The target is divalent-cation tolerance protein CutA from Hyphomicrobiales: MELMQDESPDRLVCVQVTYADAKLARAVAKEIVEKRLAACVHQVRISSTYVWEGKVEEEAEHLLTAKTTMLRARDLETFIRANHPYDEPEFLVLPADAASEGYAKWVRESVA

The starting nanobody, numbered sequentially along its chain, is: QVQLVESGGGLVQVGGSLRLSCVVSGSTLDKVVLGWYRQAPGKRREMVADITNDYPPLYAGSVKGRFTISRDNAKKTSYLQMNNVKPEDTGVYYCRLLSFYEYWGQGTQVTVSS

Predicted starting complex, target first:
Amino acid sequence: MELMQDESPDRLVCVQVTYADAKLARAVAKEIVEKRLAACVHQVRISSTYVWEGKVEEEAEHLLTAKTTMLRARDLETFIRANHPYDEPEFLVLPADAASEGYAKWVRESVA
Amino acid sequence: QVQLVESGGGLVQVGGSLRLSCVVSGSTLDKVVLGWYRQAPGKRREMVADITNDYPPLYAGSVKGRFTISRDNAKKTSYLQMNNVKPEDTGVYYCRLLSFYEYWGQGTQVTVSS
């Protein structure tokens, strides 16, 4: 188990972003990996509940979780903002406190 | 057409200081990732420093505390202040800009002499 430093460029992070359209989410996930912006992208169908204009809304969406580094998450944000249907897409960076050494090595090498 | 032009490289003594500049044409700096990378002979190009508008700078461990990346958006310029330089800092330094596309400068040589 590798413990990770804050602010390290090679610290592992998960990046979460959502899309309403399943086919777009899938295409984006493929391009993220092809551009070496993440080692892996998980896609999960989700149900979102939130308040919009004073009312509780429910909506089906597609969540992408990308496994990458702190450094490449900045590149990934730039890519997502240039291609996302929303002006302010959900984009959340979740730094890892620890990861297995082999997995961390693989992620770093995949996005180098 | 986006172009990046580095300057400020040269010979510097161990423990000395040098400031690199990268002038960007054909793009604003508002929503880009700016970086400095370096390559020593026989080695891979490695990240040195990275800066955006929204986040604190990131540094390679080997330069943290000695190098500072900054930018002047009005002058469309990225800077790398190199202090307390070491022999292992010798290499060609490249400016990087990422927008939708990735752009690189031609590089500027930094040579640290004893």
């Amino acid at each position: 188990m590798e413990l990770m430093q804050d602010e390290s460029p090679d610290r592992l992070v998960c990046v979460q972003v959502t899309y309403a359209d399943a086919k777009l989410a899938r295409a984006v996930a493929k391009e993220i990996v092809e551009k070496r912006l993440a080692a892996c992208v998980h896609q999960v169908r989700i149900s979102s509940t939130y308040v919009w204009e004073g009312k509780v809304e429910e909506e089906a969406e597609h969540l992408l979780t990308a496994k990458t580094t702190m450094l490449r998450a900045r590149d990934l944000e730039t890519f997502i903002r240039a291609n996302h249907p929303y002006d302010e897409p959900e984009f959340l960076v979740l730094p890892a406190d620890a990861a297995s050494e082999g997995y961390a090595k693989w992620v770093r090498e995949s996005v180098a | 057409q986006v172009q990046l032009v580095e300057s400020g490289g040269g010979l510097v003594q161990v423990g000395g200081s040098l400031r690199l500049s990268c002038v960007v044409s054909g793009s604003t700096l508002d929503k880009v990732v700016l970086g400095w990378y370096r390559q020593a002979p026989g080695k891979r190009r490695e990240m040195v420093a990275d800066i955006t508008n929204d986040y604190p700078p990131l540094y390679a461990g080997s330069v943290k505390g000695r190098f500072t990346i900054s930018r002047d958006n009005a002058k469309k310029t990225s800077y790398l202040q190199m202090n307390n330089v070491k022999p292992e800092d010798t290499g060609v330094y490249y400016c990087r800009l990422l927008s939708f596309y990735e752009y690189w400068g031609q590089g500027t040589q930094v040579t640290v002499s004893s």

Every structure and binding outcome here comes from computation, and none has been measured.

Should L to Y at position 58 and L to Y at position 98 be adopted in the binder, the target is predicted to be held more weakly. In CDR2, L58 rests against the target's E7, P9, M70, L71 and R74, and tyrosine keeps all but E7. In CDR3, Y98 extends the contact with target D75 to L37 and T78. Touching more surface is evidently not enough, though either mutation could carry the cost.

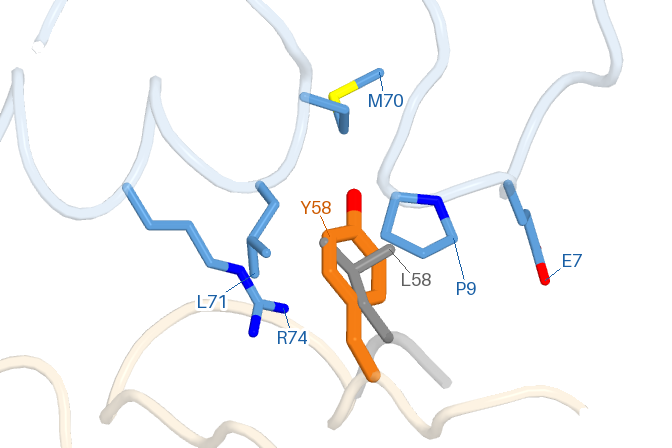
L to Y at position 58, with the old side chain gray, the new one orange, and target E7, P9, M70, L71 and R74 blue. Only one of the repeated predictions is pictured each time, with dashes for its possible hydrogen bonds; some don't hold up in repeat predictions, and the text doesn't count them.

With the binder bearing V to K at position 33 and T to W at position 52, the modelled complex is much looser than with the parent sequence, still the starting design. V33 in CDR1 and T52 in CDR2 both lie against target R74. The variant has no reliable placement, so I can only infer that lysine repels the arginine or tryptophan crowds it.

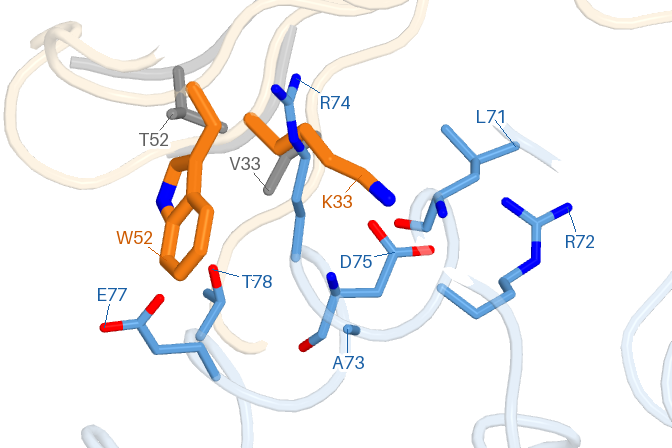
V to K at position 33 and T to W at position 52, overlaid on the parent pose near target R74 and D75.

Pairing I to Y at position 51 with P to L at position 56 is predicted to be strongly detrimental relative to the parent sequence. In CDR2, I51 only grazes target R74, while P56 makes a backbone hydrogen bond to it. No convincing binding mode emerges. Proline restricts the backbone, so replacing it may loosen the loop that presents this bond.

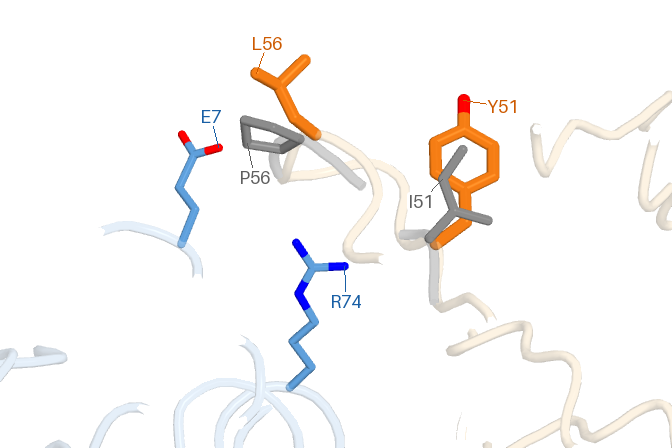
I to Y at position 51 and P to L at position 56, with target E7 and R74.

The combination of L to H at position 58 and F to Y at position 100 appears highly detrimental to predicted binding. Binder L58 covers the patch around target P9 and L71, and F100 in CDR3 meets target F79 and N83. Both mutations add polarity at largely nonpolar contacts, a possible cost, although the variant's geometry is too uncertain to check.

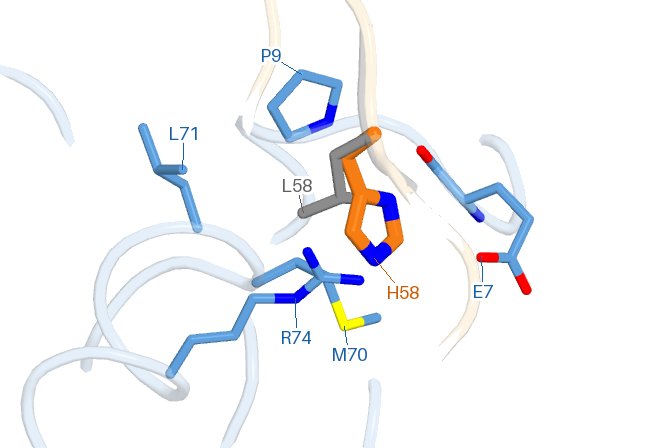
L to H at position 58, overlaid on the parent pose near target P9, M70 and L71.

With Y to W at position 55 and F to L at position 100, the computed affinity for the target rises. Y55 in CDR2 lies against target R74 and hydrogen-bonds to E77. Tryptophan does both and also reaches target A73 and V93, its larger ring adding surface while still offering a donor. Meanwhile, L100 only brushes target K35 and N83, and binder D50 loses its backbone bond to target R74. That suggests W55 as the source of the gain, without isolating it. Both mutations enter the parent sequence.

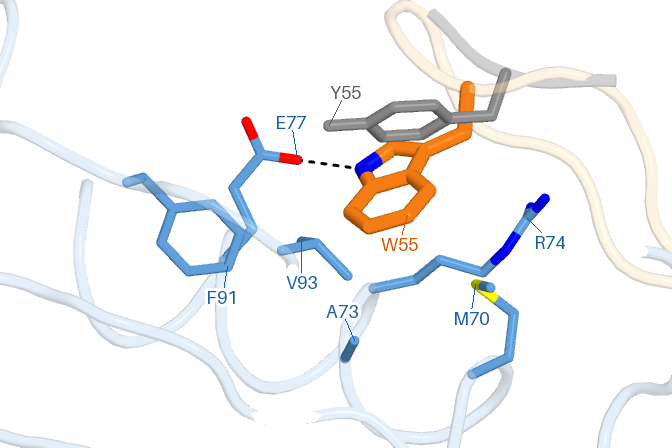
Y to W at position 55, with target A73, R74, E77 and V93.

Should W to E at position 55 and L to W at position 58 be adopted, the target is expected to be held far more weakly. The new contacts cannot be assigned. Glutamate, however, removes the ring covering target A73, R74 and V93 and would put a negative charge beside E77. Tryptophan may also be too large for the leucine's place by target P9 and L71.

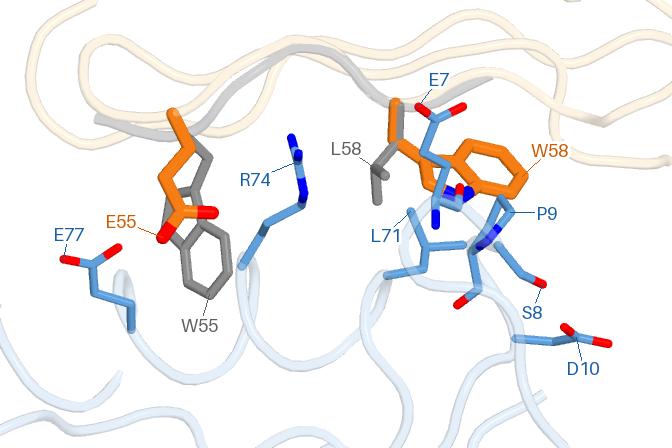
W to E at position 55 and L to W at position 58, overlaid on the parent pose near target P9, L71, R74 and E77.

The complex formed with D to R at position 54 and L to Y at position 58 is predicted to be much looser than with the parent sequence. Binder D54 sits near the like charge of target E77, so arginine looks sensible on paper, yet the variant finds no dependable pose. Y58 also featured in the first trial's loss and may mask any benefit.

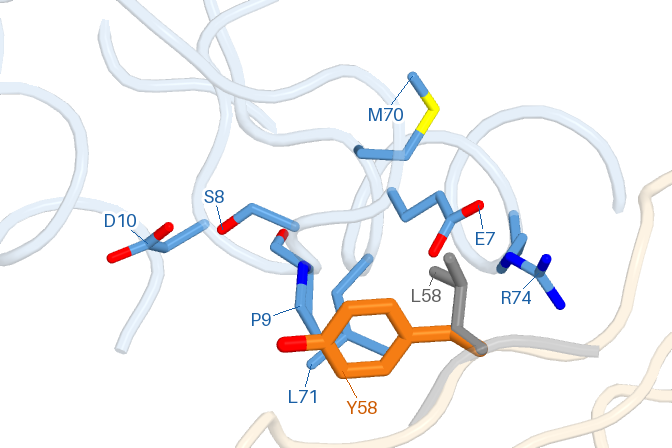
L to Y at position 58, overlaid on the parent pose near target P9, M70, L71 and R74.

Relative to the parent sequence, P to T at position 57 with S to P at position 99 is computed to be very harmful to binding. Binder P57 hardly meets target R74, and S99 just skims target T78. Those contacts do not explain the loss of a well-defined complex. Removing one proline and adding another may reshape the loops.

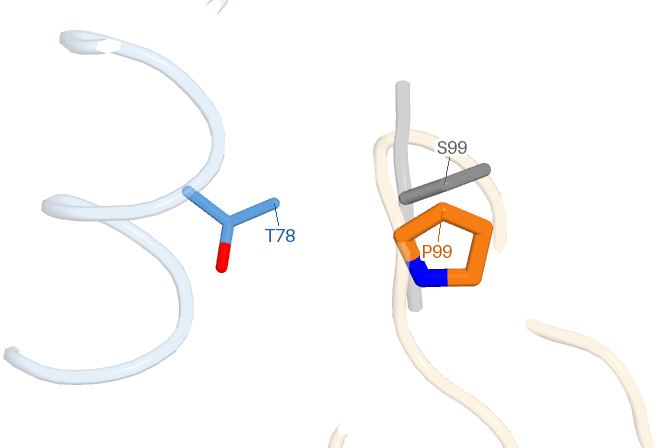
S to P at position 99, with target T78.

Together, W to E at position 55, P to E at position 56 and L to I at position 100 appear severely detrimental to modelled binding. No trustworthy pose results. Binder L100 has little contact to lose, so I suspect CDR2, which gives up both the tryptophan and the proline at target R74 while gaining negative charge near target E77.

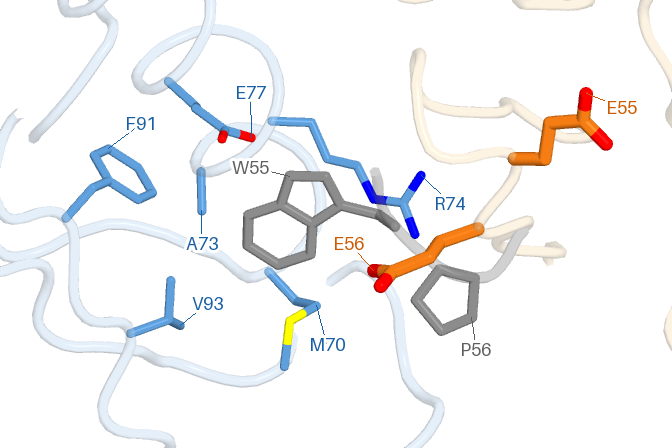
W to E at position 55 and P to E at position 56, overlaid on the parent pose near target R74 and E77.

With V to N at position 33, D to N at position 54 and S to Y at position 99, predicted affinity rises. Where V33 simply leans on target R74, N33 hydrogen-bonds to that residue's backbone and to D75 and T78. N54 replaces a like-charge encounter with target E77 by a hydrogen bond, since an amide can donate where a carboxylate cannot. Y99 lies along target T78 and A82, going well beyond the serine's reach.

Elsewhere, binder D50 regains its backbone bond to target R74 and L100 gains one to target K35, while L58 lets go of target M70. The credit cannot be divided, and all three mutations join the parent sequence.

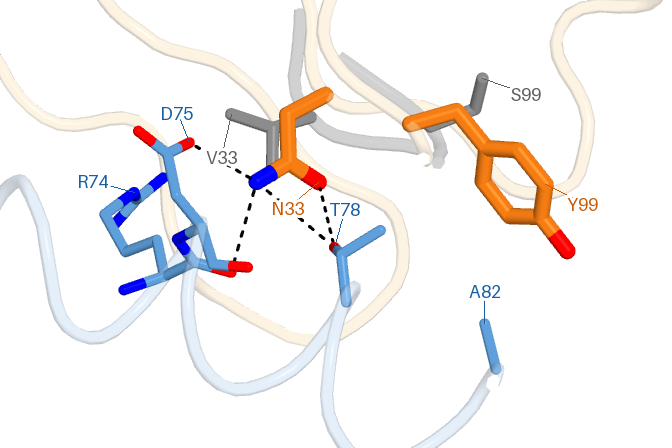
V to N at position 33 and S to Y at position 99, with target R74, D75, T78 and A82.

Should T to L at position 52, P to E at position 57 and Y to D at position 59 be adopted, the predicted hold on the target will be far weaker. Binder T52 sits against target R74, whereas P57 and Y59 make only glancing contact with target R74 and P9, respectively. The variant cannot be placed with confidence. A distorted CDR2 is one possible cause.

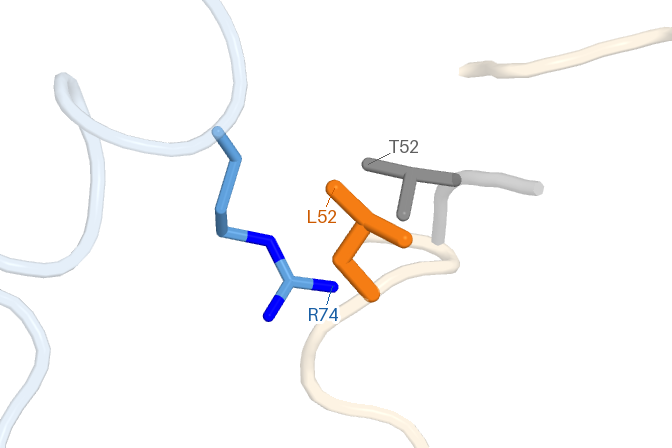
T to L at position 52, overlaid on the parent pose beside target R74.

The modelled complex bearing N to Y at position 33, N to S at position 54 and L to I at position 100 is much looser than with the parent sequence. Y33 touches target R74 but forfeits the asparagine's hydrogen bonds. S54 still bonds to target E77, while I100 loses the bond to target K35 and merely grazes A82. Binder Y37, M47 and D50 also lose contacts with target R72, P9 and L71, respectively. Despite added packing on target M70 and T78, the interface seems to shift unfavorably, perhaps to accommodate the tyrosine.

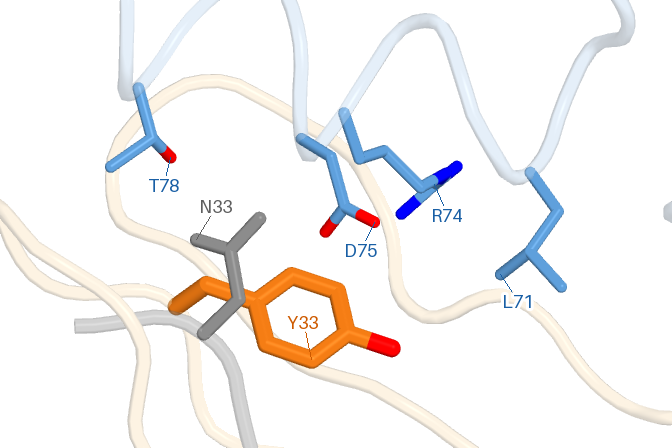
N to Y at position 33, with target L71, R74, D75 and T78.

Combining D to K at position 50, L to Y at position 58 and R to N at position 96 is expected to be far worse for binding than the parent sequence. Binder D50 forms a salt bridge with target R74, as R96 does with target D75. The mutations remove both pairings and would set lysine against arginine, which may be why no credible pose remains.

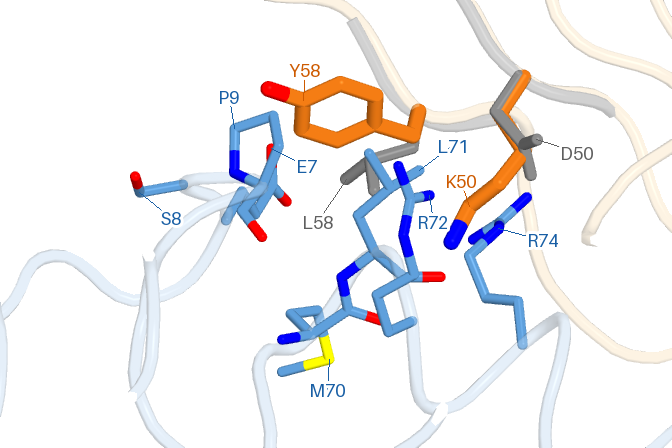
D to K at position 50 and L to Y at position 58, overlaid on the parent pose near target P9, L71 and R74.

The set of P to Q at position 57, R to Y at position 96 and Y to L at position 99 appears strongly detrimental to computed binding. The new contacts are uncertain. Tyrosine cannot replace the binder arginine's charge at target D75, leucine may cover target T78 and A82 less well, and losing the proline could relax CDR2.

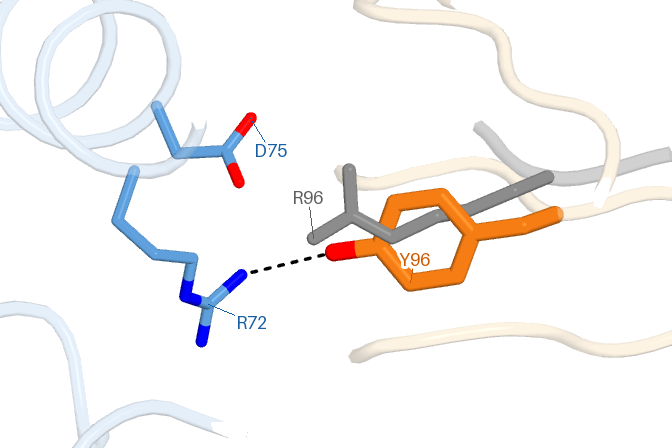
R to Y at position 96, with target R72 and D75.

With L to I at position 58 and L to F at position 100, the predicted affinity falls. I58 keeps target P9 and R74 but loses L71, perhaps because isoleucine branches closer to the backbone. F100 retains the backbone bond to target K35 and adds contact with N83. The visible loss is therefore at binder position 58, suggesting that shape matters there as well as hydrophobicity.

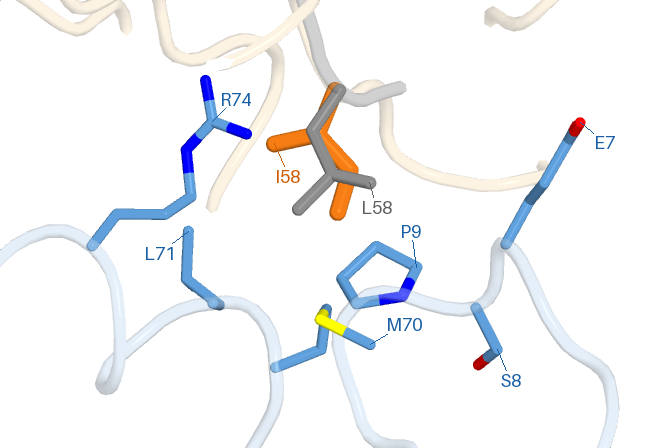
L to I at position 58, with target P9, L71 and R74.

Should D to Q at position 50, W to R at position 55 and Y to M at position 99 be adopted, the target is predicted to be held much more weakly. Glutamine lacks the charge for the salt bridge to target R74. Arginine might pair with target E77, but would also sit beside R74, and methionine removes the ring over target T78 and A82. Without a reliable pose, these remain inferences.

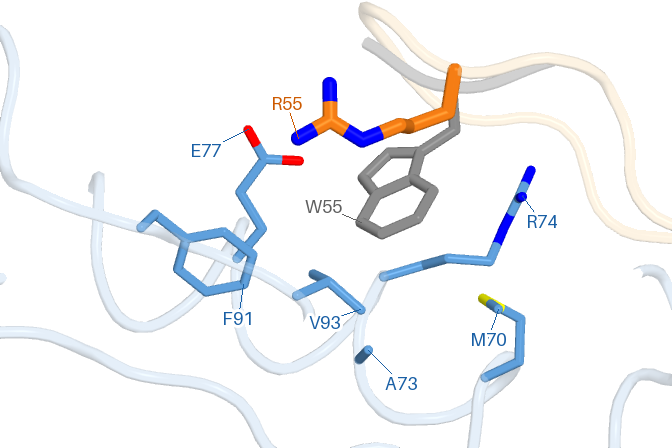
W to R at position 55, overlaid on the parent pose near target A73, R74, E77 and V93.

The complex formed with N to R at position 53 and L to F at position 98 is predicted to be tighter than with the parent sequence. Binder position 53 makes no consistent target contact before or after. L98 rests only on target D75, whereas F98 also reaches L37, T78 and F79, and binder L100 now meets target F79 too. The ring plausibly fills a partly hydrophobic patch, though R53 could help indirectly. The similar Y98 lost earlier, but it missed target F79 and came with Y58 in a different background. Both mutations are kept.

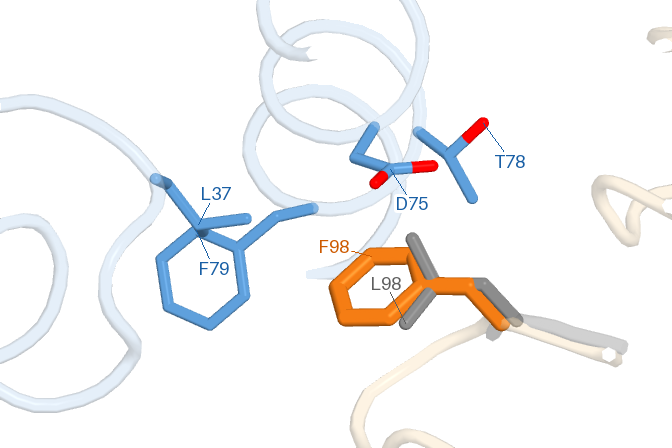
L to F at position 98, with target L37, D75, T78 and F79.

The best design overall, with a confidently modelled interface and far better predicted binding than the start, is: QVQLVESGGGLVQVGGSLRLSCVVSGSTLDKVNLGWYRQAPGKRREMVADITRNWPPLYAGSVKGRFTISRDNAKKTSYLQMNNVKPEDTGVYYCRLFYLYEYWGQGTQVTVSS

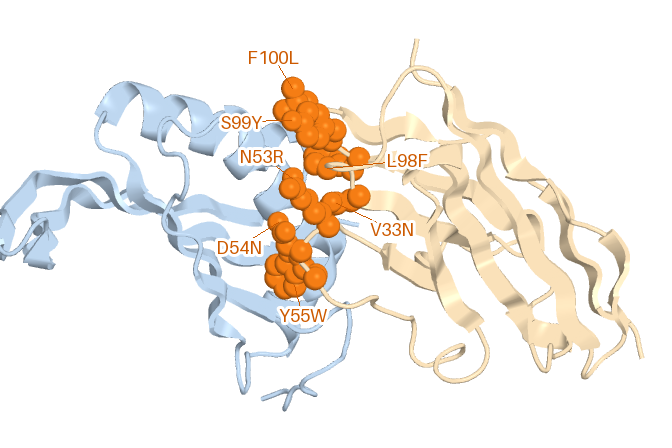
The final complex, with the target pale blue, the binder pale orange and side chains that differ from the start as orange spheres.

The predictions favor a binder built around the target helix carrying R74, D75, E77 and T78. Target R74 takes a salt bridge from binder D50, a backbone bond from P56 and packing from T52, W55 and L58, while target D75 pairs with binder R96. Small neutral amides suit binder positions 33 and 54, where they hydrogen-bond to the helix. Aromatic rings suit 55, 98 and 99, extending coverage to target V93, L37, F79 and A82. At the edges, binder Y37, M47, K64 and L100 engage target R72, P9, E7 and K35, respectively.

The predictions disfavor variants that remove the binder's charges at 50 or 96, put a charge at 55, add bulk at 33 or 52, or replace the prolines at 56 and 57. Leucine is the safest choice at 58, where every replacement belongs to a losing variant. Since the mutations always come in groups, these preferences are best supported in the combinations described.